# Side-chain changes in a minibinder against a DUF1579 domain-containing protein

The binder covers a surface of strands and loops on a DUF1579 domain-containing protein from Alphaproteobacteria. The strands present tryptophans and a leucine among polar and charged neighbours, while the loops add glycines, a proline, a lysine, an aspartate and a glutamine.

Target sequence: MFKYIVVLMMSLSFMPTGQAGEKPAACSSDEYRTLDFWVGSWEVSWKGGKGTNHISKSHGGCVINEKFDSPGLKGMSISMYNKAGGEWRQTWMDDQGSYFDFHGRQDGADYIFHSTPDPEKPEQQLRMVFTDIKADQLTWLWQKTSDGGETWTDQWMIKYRRRH

Starting design, an 88-residue minibinder: MTDDEAKRLVVELLERLAQRLIERAEAAGRDAAELRESAANVREYKNPMLFRMAYRAYEHEFGPDEVERLLREVGDDESLAAWRRLLG

This is the structural model for those sequences.
């Protein structure tokens, strides 16, 4: 026989809470913020060239927009985190007639976006890598594999320096 | 021709074109440092897109008609065919 009957009255909480009736805004969870390091205005440079890249958010923070501008290439992209797939998606288009679809994930301190492979040449693939990421600087690499991802070679390296 | 042969010919063609543009800029008293850097880097480009980006940058600075005229001046049948194959 228990010597003490403690009626712990689980008092109904009378603290009306906004959390019971409120929904977070779409695209507000942490996954949607993982490319925030890229948002802003950048001076970009590579061996033999330079330009600007302007990265902004739209559609309530769901979409990341890119406007790349240089004398030799003008391009744009849109990116969004696909929560169902657990990955970023980006579509790139430019004034050279290039079109790319990417699947992007974090890999350690880096972010890696693989292009959709040609199903007729599955051992060949292209990717972009965001690396050496700091508040006001980063390195972007365009890389190619011809051996199904066993080795990757740099095709283009862009240095970003944030504009203020 | 192979893609590797076409790349070599396009590199040589772009180097000749850049040299003509450097001469034009310097004769006009203009700074040619970026053109010299572009010419020095063309051999190291691994992506044909960078050849096209260099050419379009030349067009931006000098105008497309002048750049095309100079390209035809420095090109031969083989190098211009390589250009069309790779960049056309």
């Amino acid at each position: 026989m228990f010597k003490y009957i403690v009626v712990l009255m689980m008092s109904l909480s009378f603290m009306p809470t906004g959390q019971a009736g409120e929904k977070p805004a779409a695209c507000s969870s942490d996954e949607y913020r993982t490319l925030d390091f890229w948002v802003g205005s950048w001076e970009v440079s590579w061996k033999g060239g330079k330009g600007t890249n302007h990265i902004s958010k739209s559609h309530g923070g769901c979409v990341i927009n890119e406007k790349f501008d240089s004398p030799g290439l003008k391009g744009m992209s849109i990116s969004m985190y696909n929560k169902a797939g657990g990955e970023w998606r980006q579509t790139w288009m430019d004034d050279q007639g290039s079109y790319f679809d990417f699947h992007g994930r974090q890999d350690g301190a880096d972010y890696i976006f693989h292009s959709t492979p040609d199903p007729e040449k599955p051992e060949q693939q292209l990717r972009m890598v965001f690396t050496d990421i700091k508040a006001d600087q980063l390195t972007w690499l365009w890389q190619k594999t011809s051996d199904g991802g066993e080795t990757w070679t740099d095709q283009w390296m862009i240095k970003y320096r944030r504009r203020h | 021709m192979t893609d590797d042969e076409a790349k070599r010919l396009v590199v040589e063609l772009l180097e000749r074109l850049a040299q003509r543009l450097i001469e034009r800029a310097e004769a006009a008293g203009r700074d040619a440092a970026e053109l010299r850097e572009s010419a020095a880097n063309v051999r190291e480009y691994k992506n044909p897109m960078l050849f096209r980006m260099a050419y379009r940058a030349y067009e931006h600075e000098f105008g497309p008609d002048e750049v095309e005229r100079l390209l035809r001046e420095v090109g031969d049948d083989e190098s211009l065919a390589a250009w069309r194959r790779l960049l056309g």

Every structure and effect reported here comes from computational prediction rather than measurement.

In the starting design, binder helix 2 faces target Lys47, Gly48 and Lys50. Helix 3 lies across target Trp46, Leu73 and Trp156 and reaches the loops carrying Pro71, Gly72, Asp95 and Gln96. Each variant makes one change to the current lead, initially the starting design, and is compared with it.

## Arg52His

The Arg52His variant is predicted to be detrimental. Arg52, in binder helix 3, rests against target Gln96 and hydrogen-bonds to it. The shorter histidine may not reach this partner, although the variant cannot be placed reliably enough to tell. Arg52 stays.

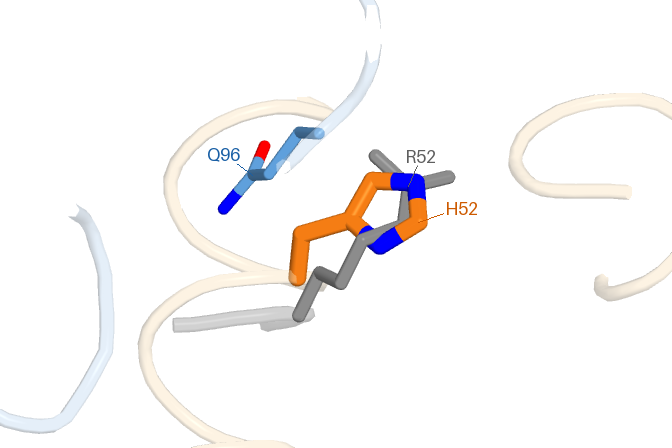
Arg52His beside target Gln96, with the old side chain in gray, the new one in orange and the target residue in blue. Each close-up shows one of several predicted models, with close polar atoms joined by dashes; some don't hold up in repeat predictions, and the text doesn't count them.

## Glu34Ile

Predicted binding after Glu34Ile is far worse than that of the current lead. Glu34, in binder helix 2, forms a salt bridge with target Lys50. The variant has no dependable pose, but a nonpolar, branched side chain plausibly suits this charged site poorly. The change is dropped.

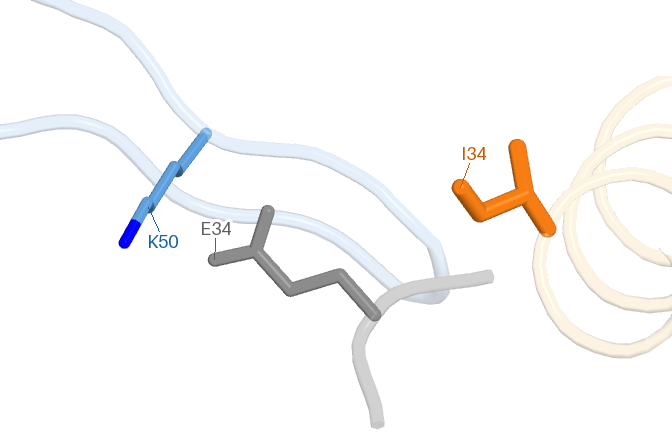
Glu34Ile near target Lys50, with the variant laid onto the earlier design's pose.

## Ala57Tyr

With Ala57Tyr, the binder is predicted to hold the target far more loosely. Ala57, in binder helix 3, only grazes target Pro71 and Gly72. A tyrosine ring may be too large to fit against this loop, though the variant's placement is uncertain. Alanine is retained.

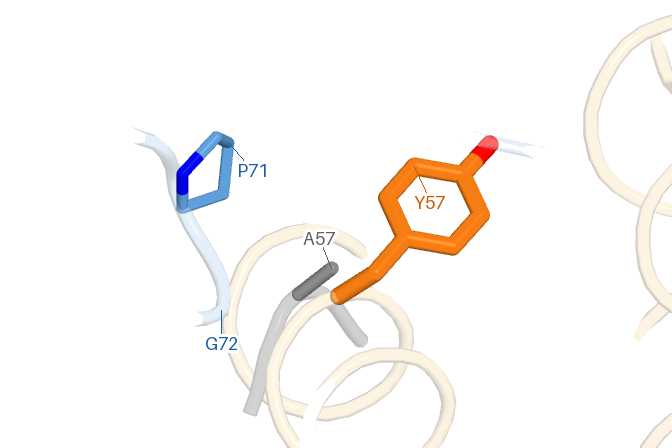
Ala57Tyr with target Pro71 and Gly72.

## His60Val

His60Val appears to impair predicted binding. His60, further along binder helix 3, lies against target Pro71, which valine scarcely reaches. The loss of ring-to-ring packing probably accounts for the decline, and histidine is kept.

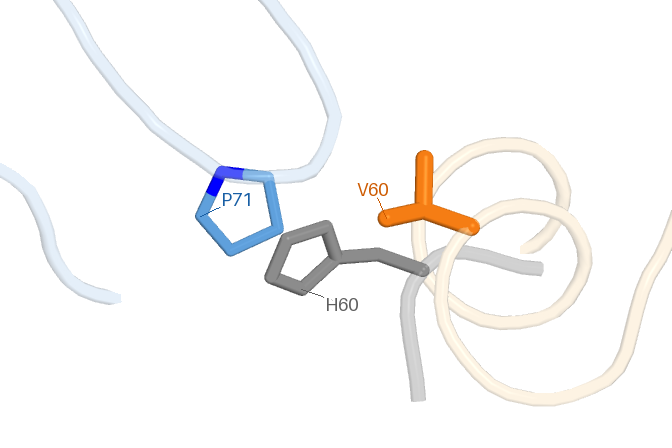
His60Val beside target Pro71.

## Leu50Asn

The computed verdict on Leu50Asn is strongly detrimental. Leu50, in binder helix 3, sits against target Trp156. A polar amide is probably a poor substitute for leucine against the indole ring, and no reliable complex emerges. Leu50 stays.

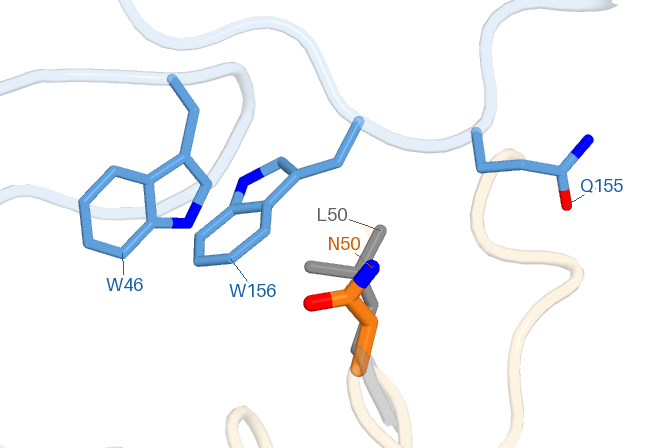
Leu50Asn laid onto the earlier design's pose, with target Trp46, Gln155 and Trp156.

## Lys46Tyr

Modelled binding after Lys46Tyr is better than that of the current lead. Lys46, in the binder loop between helices 2 and 3, brushes target Asp154 and Gln155, whereas tyrosine makes no persistent target contact.

Elsewhere, binder Glu37 gains packing against target Lys47, and binder Glu34 trades its salt bridge with target Lys50 for contact with Gly48. Binder Lys7 also comes near the like-charged target Lys144. These mixed shifts do not clearly explain the gain. The variant becomes the current lead.

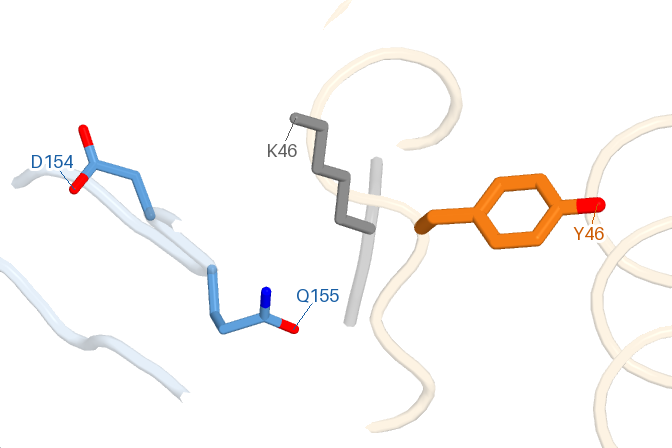
Lys46Tyr with target Asp154 and Gln155.

## Tyr45Arg

With Tyr45Arg, the binder is expected to bind far more loosely. Tyr45, at the end of binder helix 2, lies against target Asp154, Gln155 and Trp156. Arginine only skims the first two and loses the tryptophan. Binder Asn47 gains a hydrogen bond to target Gln155, but this apparently cannot make up for the lost ring packing. Tyr45 is retained.

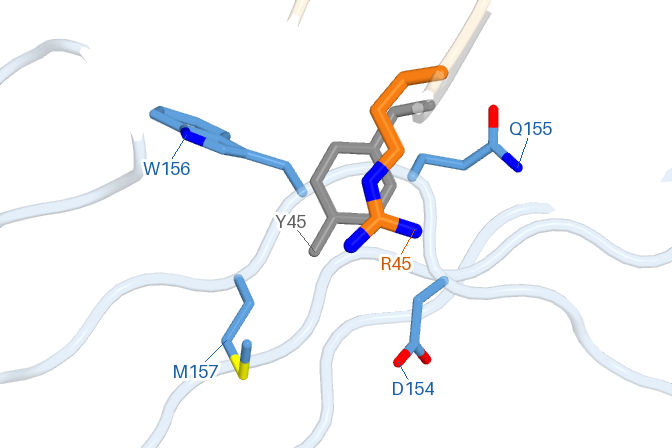
Tyr45Arg with target Asp154, Gln155, Trp156 and Met157.

## Glu37Thr

Glu37Thr appears to impair modelled binding severely. In the current lead, Glu37 of helix 2 lies along target Lys47 and hydrogen-bonds to the backbone of target Gly48. Threonine is uncharged and probably too short to do the same, though the variant's pose is unresolved. The change is not kept.

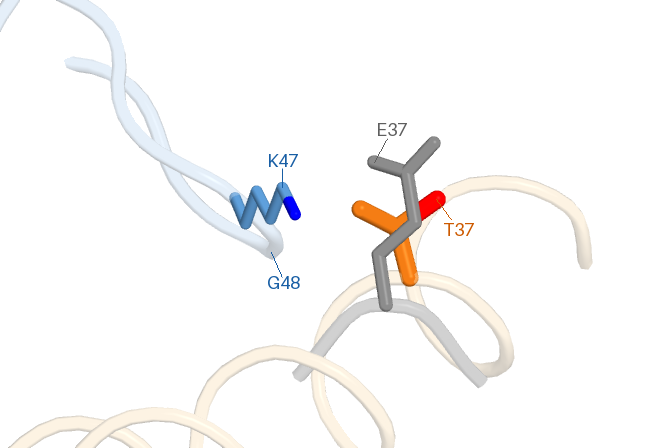
Glu37Thr beside target Lys47 and Gly48.

## Glu44Lys

The Glu44Lys variant is predicted to be highly detrimental. Glu44, in binder helix 2, forms a salt bridge with target Lys47. Reversing the charge would be expected to turn attraction into repulsion, and the variant finds no convincing position on the target. Glu44 stays.

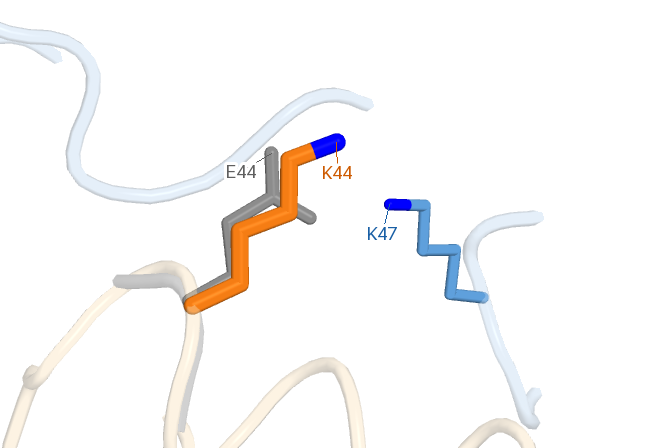
Glu44Lys laid onto the earlier design's pose, near target Lys47.

## Leu50Val

Predicted binding after Leu50Val is far worse than that of the current lead. Valine keeps the hydrophobic character of binder Leu50, yet a well-defined complex with packing on target Trp156 gives way to an uncertain one. Together with Leu50Asn, this suggests that the site needs leucine's reach and shape as well as a nonpolar surface. Leucine is retained.

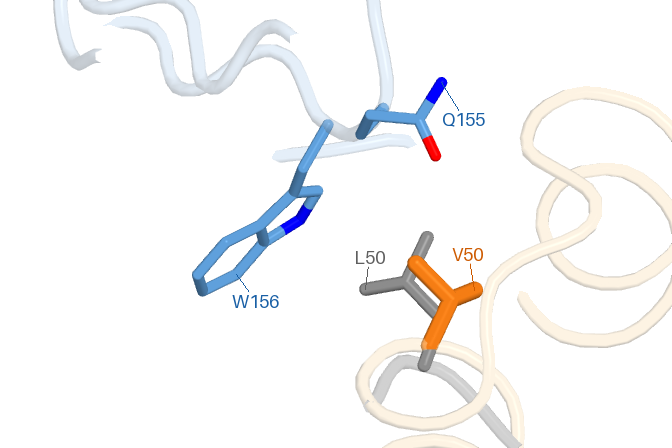
Leu50Val laid onto the earlier design's pose, with target Gln155 and Trp156.

## Tyr45Phe

With Tyr45Phe, the binder is predicted to bind more loosely. Phenylalanine keeps the packing against target Asp154, Gln155 and Trp156, while binder Arg52 loses its hydrogen bond to target Gln96. The hydroxyl seems to contribute, but the local contacts do not show how. The current lead is unchanged.

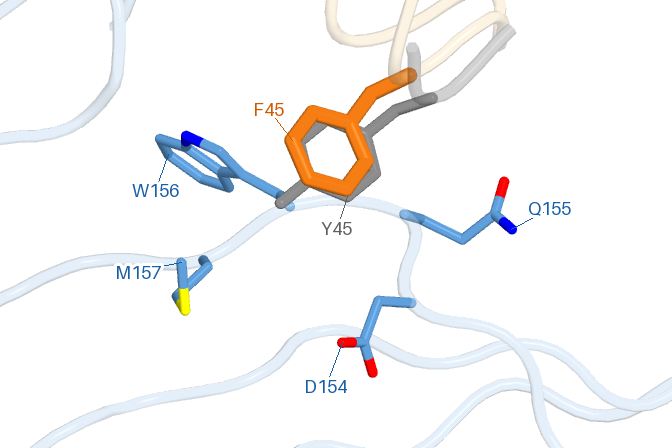
Tyr45Phe against target Asp154, Gln155, Trp156 and Met157.

## Ala40Glu

Ala40Glu appears to improve predicted binding. Neither side chain at this position in binder helix 2 makes lasting contact with the target. Binder Glu34, however, leaves target Gly48 and recovers its salt bridge with Lys50, and binder Lys7 is no longer close to target Lys144.

The benefit may be indirect, with extra negative charge suiting a helix that faces target lysines. Glu40 is carried forward with Tyr46 in the current lead.

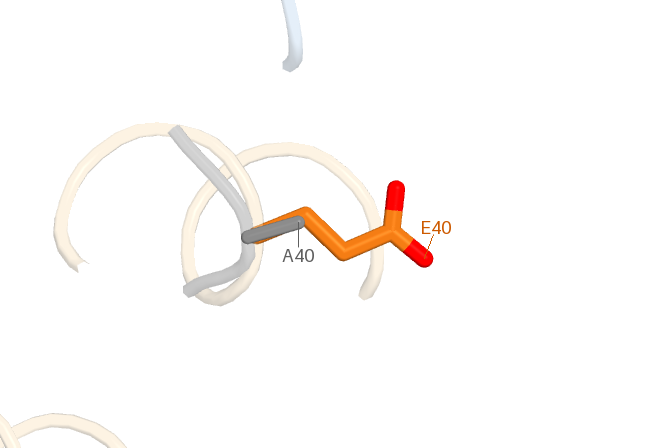
Ala40Glu, with no target residue close enough to be drawn.

## Tyr45His

The computed verdict on Tyr45His is strongly detrimental. Histidine contacts target Gln155 and hydrogen-bonds to its backbone, but gives up tyrosine's packing against Asp154 and Trp156. The smaller, more polar ring probably covers too little of this strand.

Binder Glu40 gains a salt bridge with target Lys47, while binder Glu34 moves from target Lys50 to Gly48 and binder Lys7 again approaches target Lys144. The change is dropped.

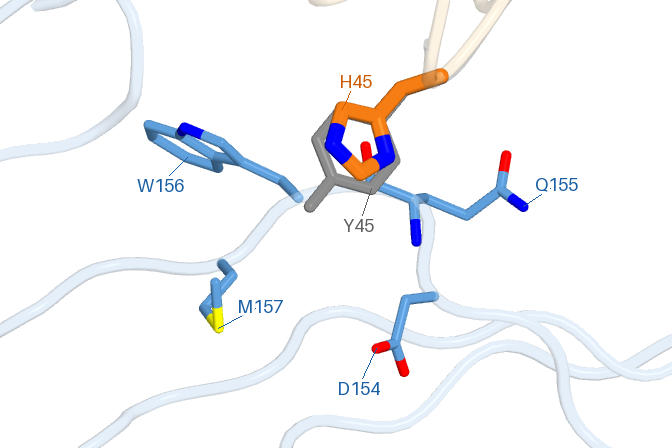
Tyr45His with target Asp154, Gln155, Trp156 and Met157.

## Met49Phe

Modelled binding after Met49Phe is worse than that of the current lead. Met49, in binder helix 3, rests on target Trp156 and hydrogen-bonds through its own backbone to target Gln96. Phenylalanine contacts target Leu73, Gln96 and Trp156, but the hydrogen bond disappears. The rigid ring may fit less well than flexible methionine despite its wider contact. Met49 stays.

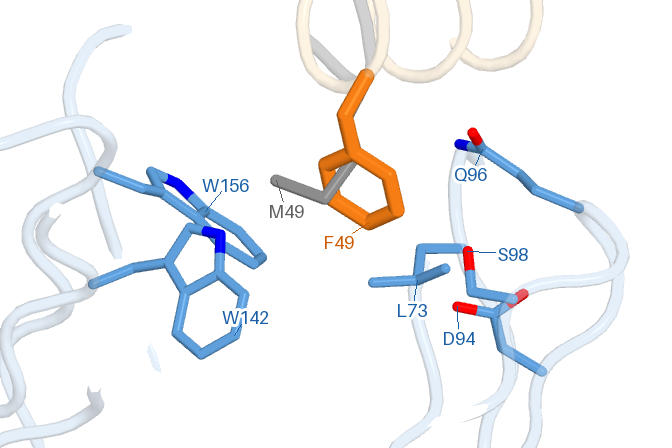
Met49Phe among target Leu73, Asp94, Gln96, Ser98, Trp142 and Trp156.

## Tyr45Met

With Tyr45Met, the binder is expected to hold the target far more loosely. Methionine maintains none of tyrosine's contacts with target Asp154, Gln155 and Trp156, and binder Glu34 again exchanges its salt bridge with target Lys50 for contact with Gly48. A flexible hydrophobic chain apparently cannot stand in for the flat ring here, and tyrosine is kept.

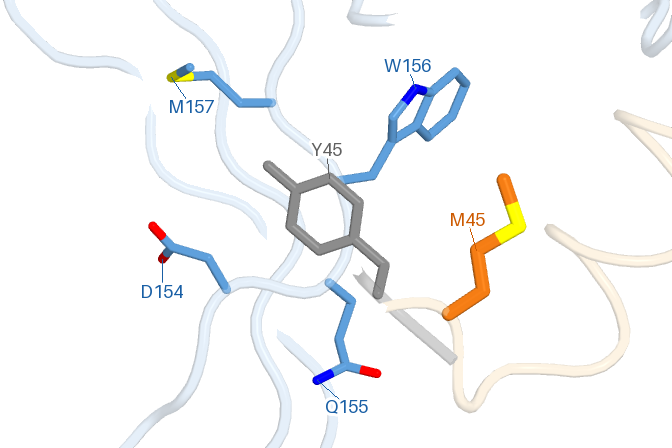
Tyr45Met near target Asp154, Gln155, Trp156 and Met157.

## Arg52Pro

Arg52Pro appears to impair computed binding. Both side chains lie against target Gln96, and binder Met49 gains contact with target Trp142, so the contacts do not explain the decline. Proline may strain helix 3, but the similar result with histidine suggests that arginine's length or charge also matters. Arg52 is retained.

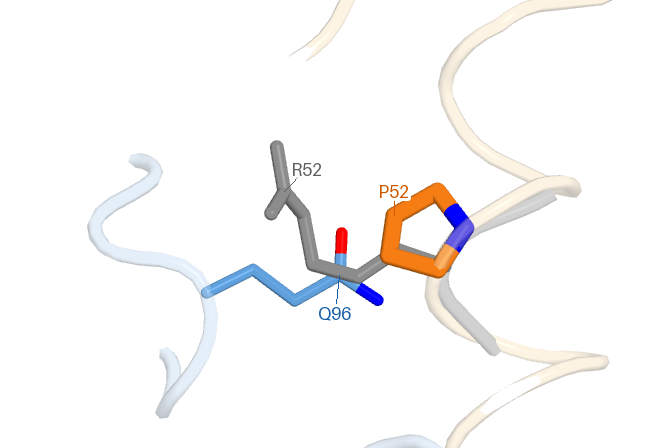
Arg52Pro beside target Gln96.

## Tyr45Arg revisited

The Tyr45Arg variant, now made with Glu40 present, is again predicted to be strongly detrimental. This time arginine packs against target Asp154 and Gln155 and hydrogen-bonds to the Asp154 backbone, but it still misses Trp156.

The binder shifts on the target, losing the salt bridge from its Glu34 to target Lys50 and the hydrogen bond from its Asn47 to the target Gln155 backbone. As with histidine, a new hydrogen bond does not seem to compensate for leaving the tryptophan. The change is dropped.

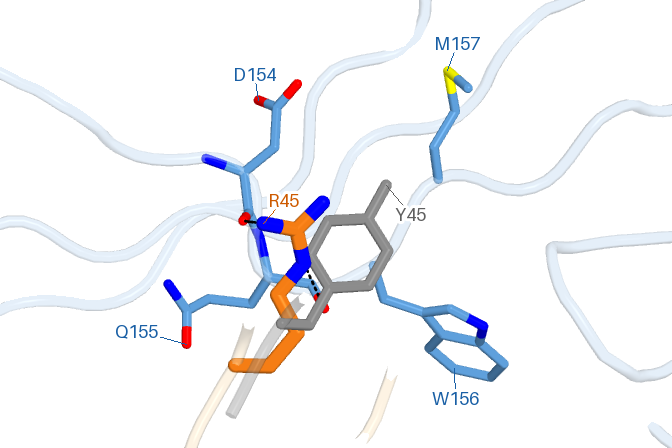
Tyr45Arg alongside target Asp154, Gln155, Trp156 and Met157.

## The resulting design

The best design overall carries Lys46Tyr and Ala40Glu. Its predicted binding is far better than that of the starting design, and its interface is modelled with confidence.

Final sequence: MTDDEAKRLVVELLERLAQRLIERAEAAGRDAAELRESAENVREYYNPMLFRMAYRAYEHEFGPDEVERLLREVGDDESLAAWRRLLG

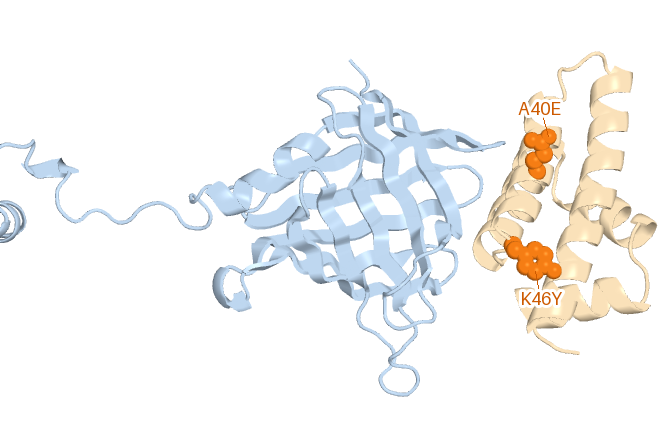
The whole final complex, with the target in pale blue, the binder in pale orange and the side chains changed by Lys46Tyr and Ala40Glu as orange spheres.

## What this target wants from a binder

The predictions favor close packing around target Trp156, supplied by tyrosine at binder position 45, methionine at 49 and leucine at 50. Every replacement at 45 that loses the tryptophan is far worse, while phenylalanine keeps it and costs less. Binder Met53 spans target Trp46, Gly72, Leu73 and Trp156, and binder Asn47 bonds to the target Gln155 backbone, though neither position is varied.

Opposite target Lys47, Gly48 and Lys50, the predictions favor an acidic helix 2, with glutamates at 34, 37 and 44. Binder Glu40 and Tyr46 are also favored, apparently through indirect effects. On helix 3, the preferred residues are arginine at 52 against target Gln96, a small side chain at 57, and histidine at 60 against target Pro71. Binder Arg56, also untested, pairs with target Asp95.

The changes to avoid are those that remove or reverse the negative charges on helix 2, shorten Leu50 or make it polar, put bulky rings at 49 or 57, trim Arg52 or His60, or replace Tyr45.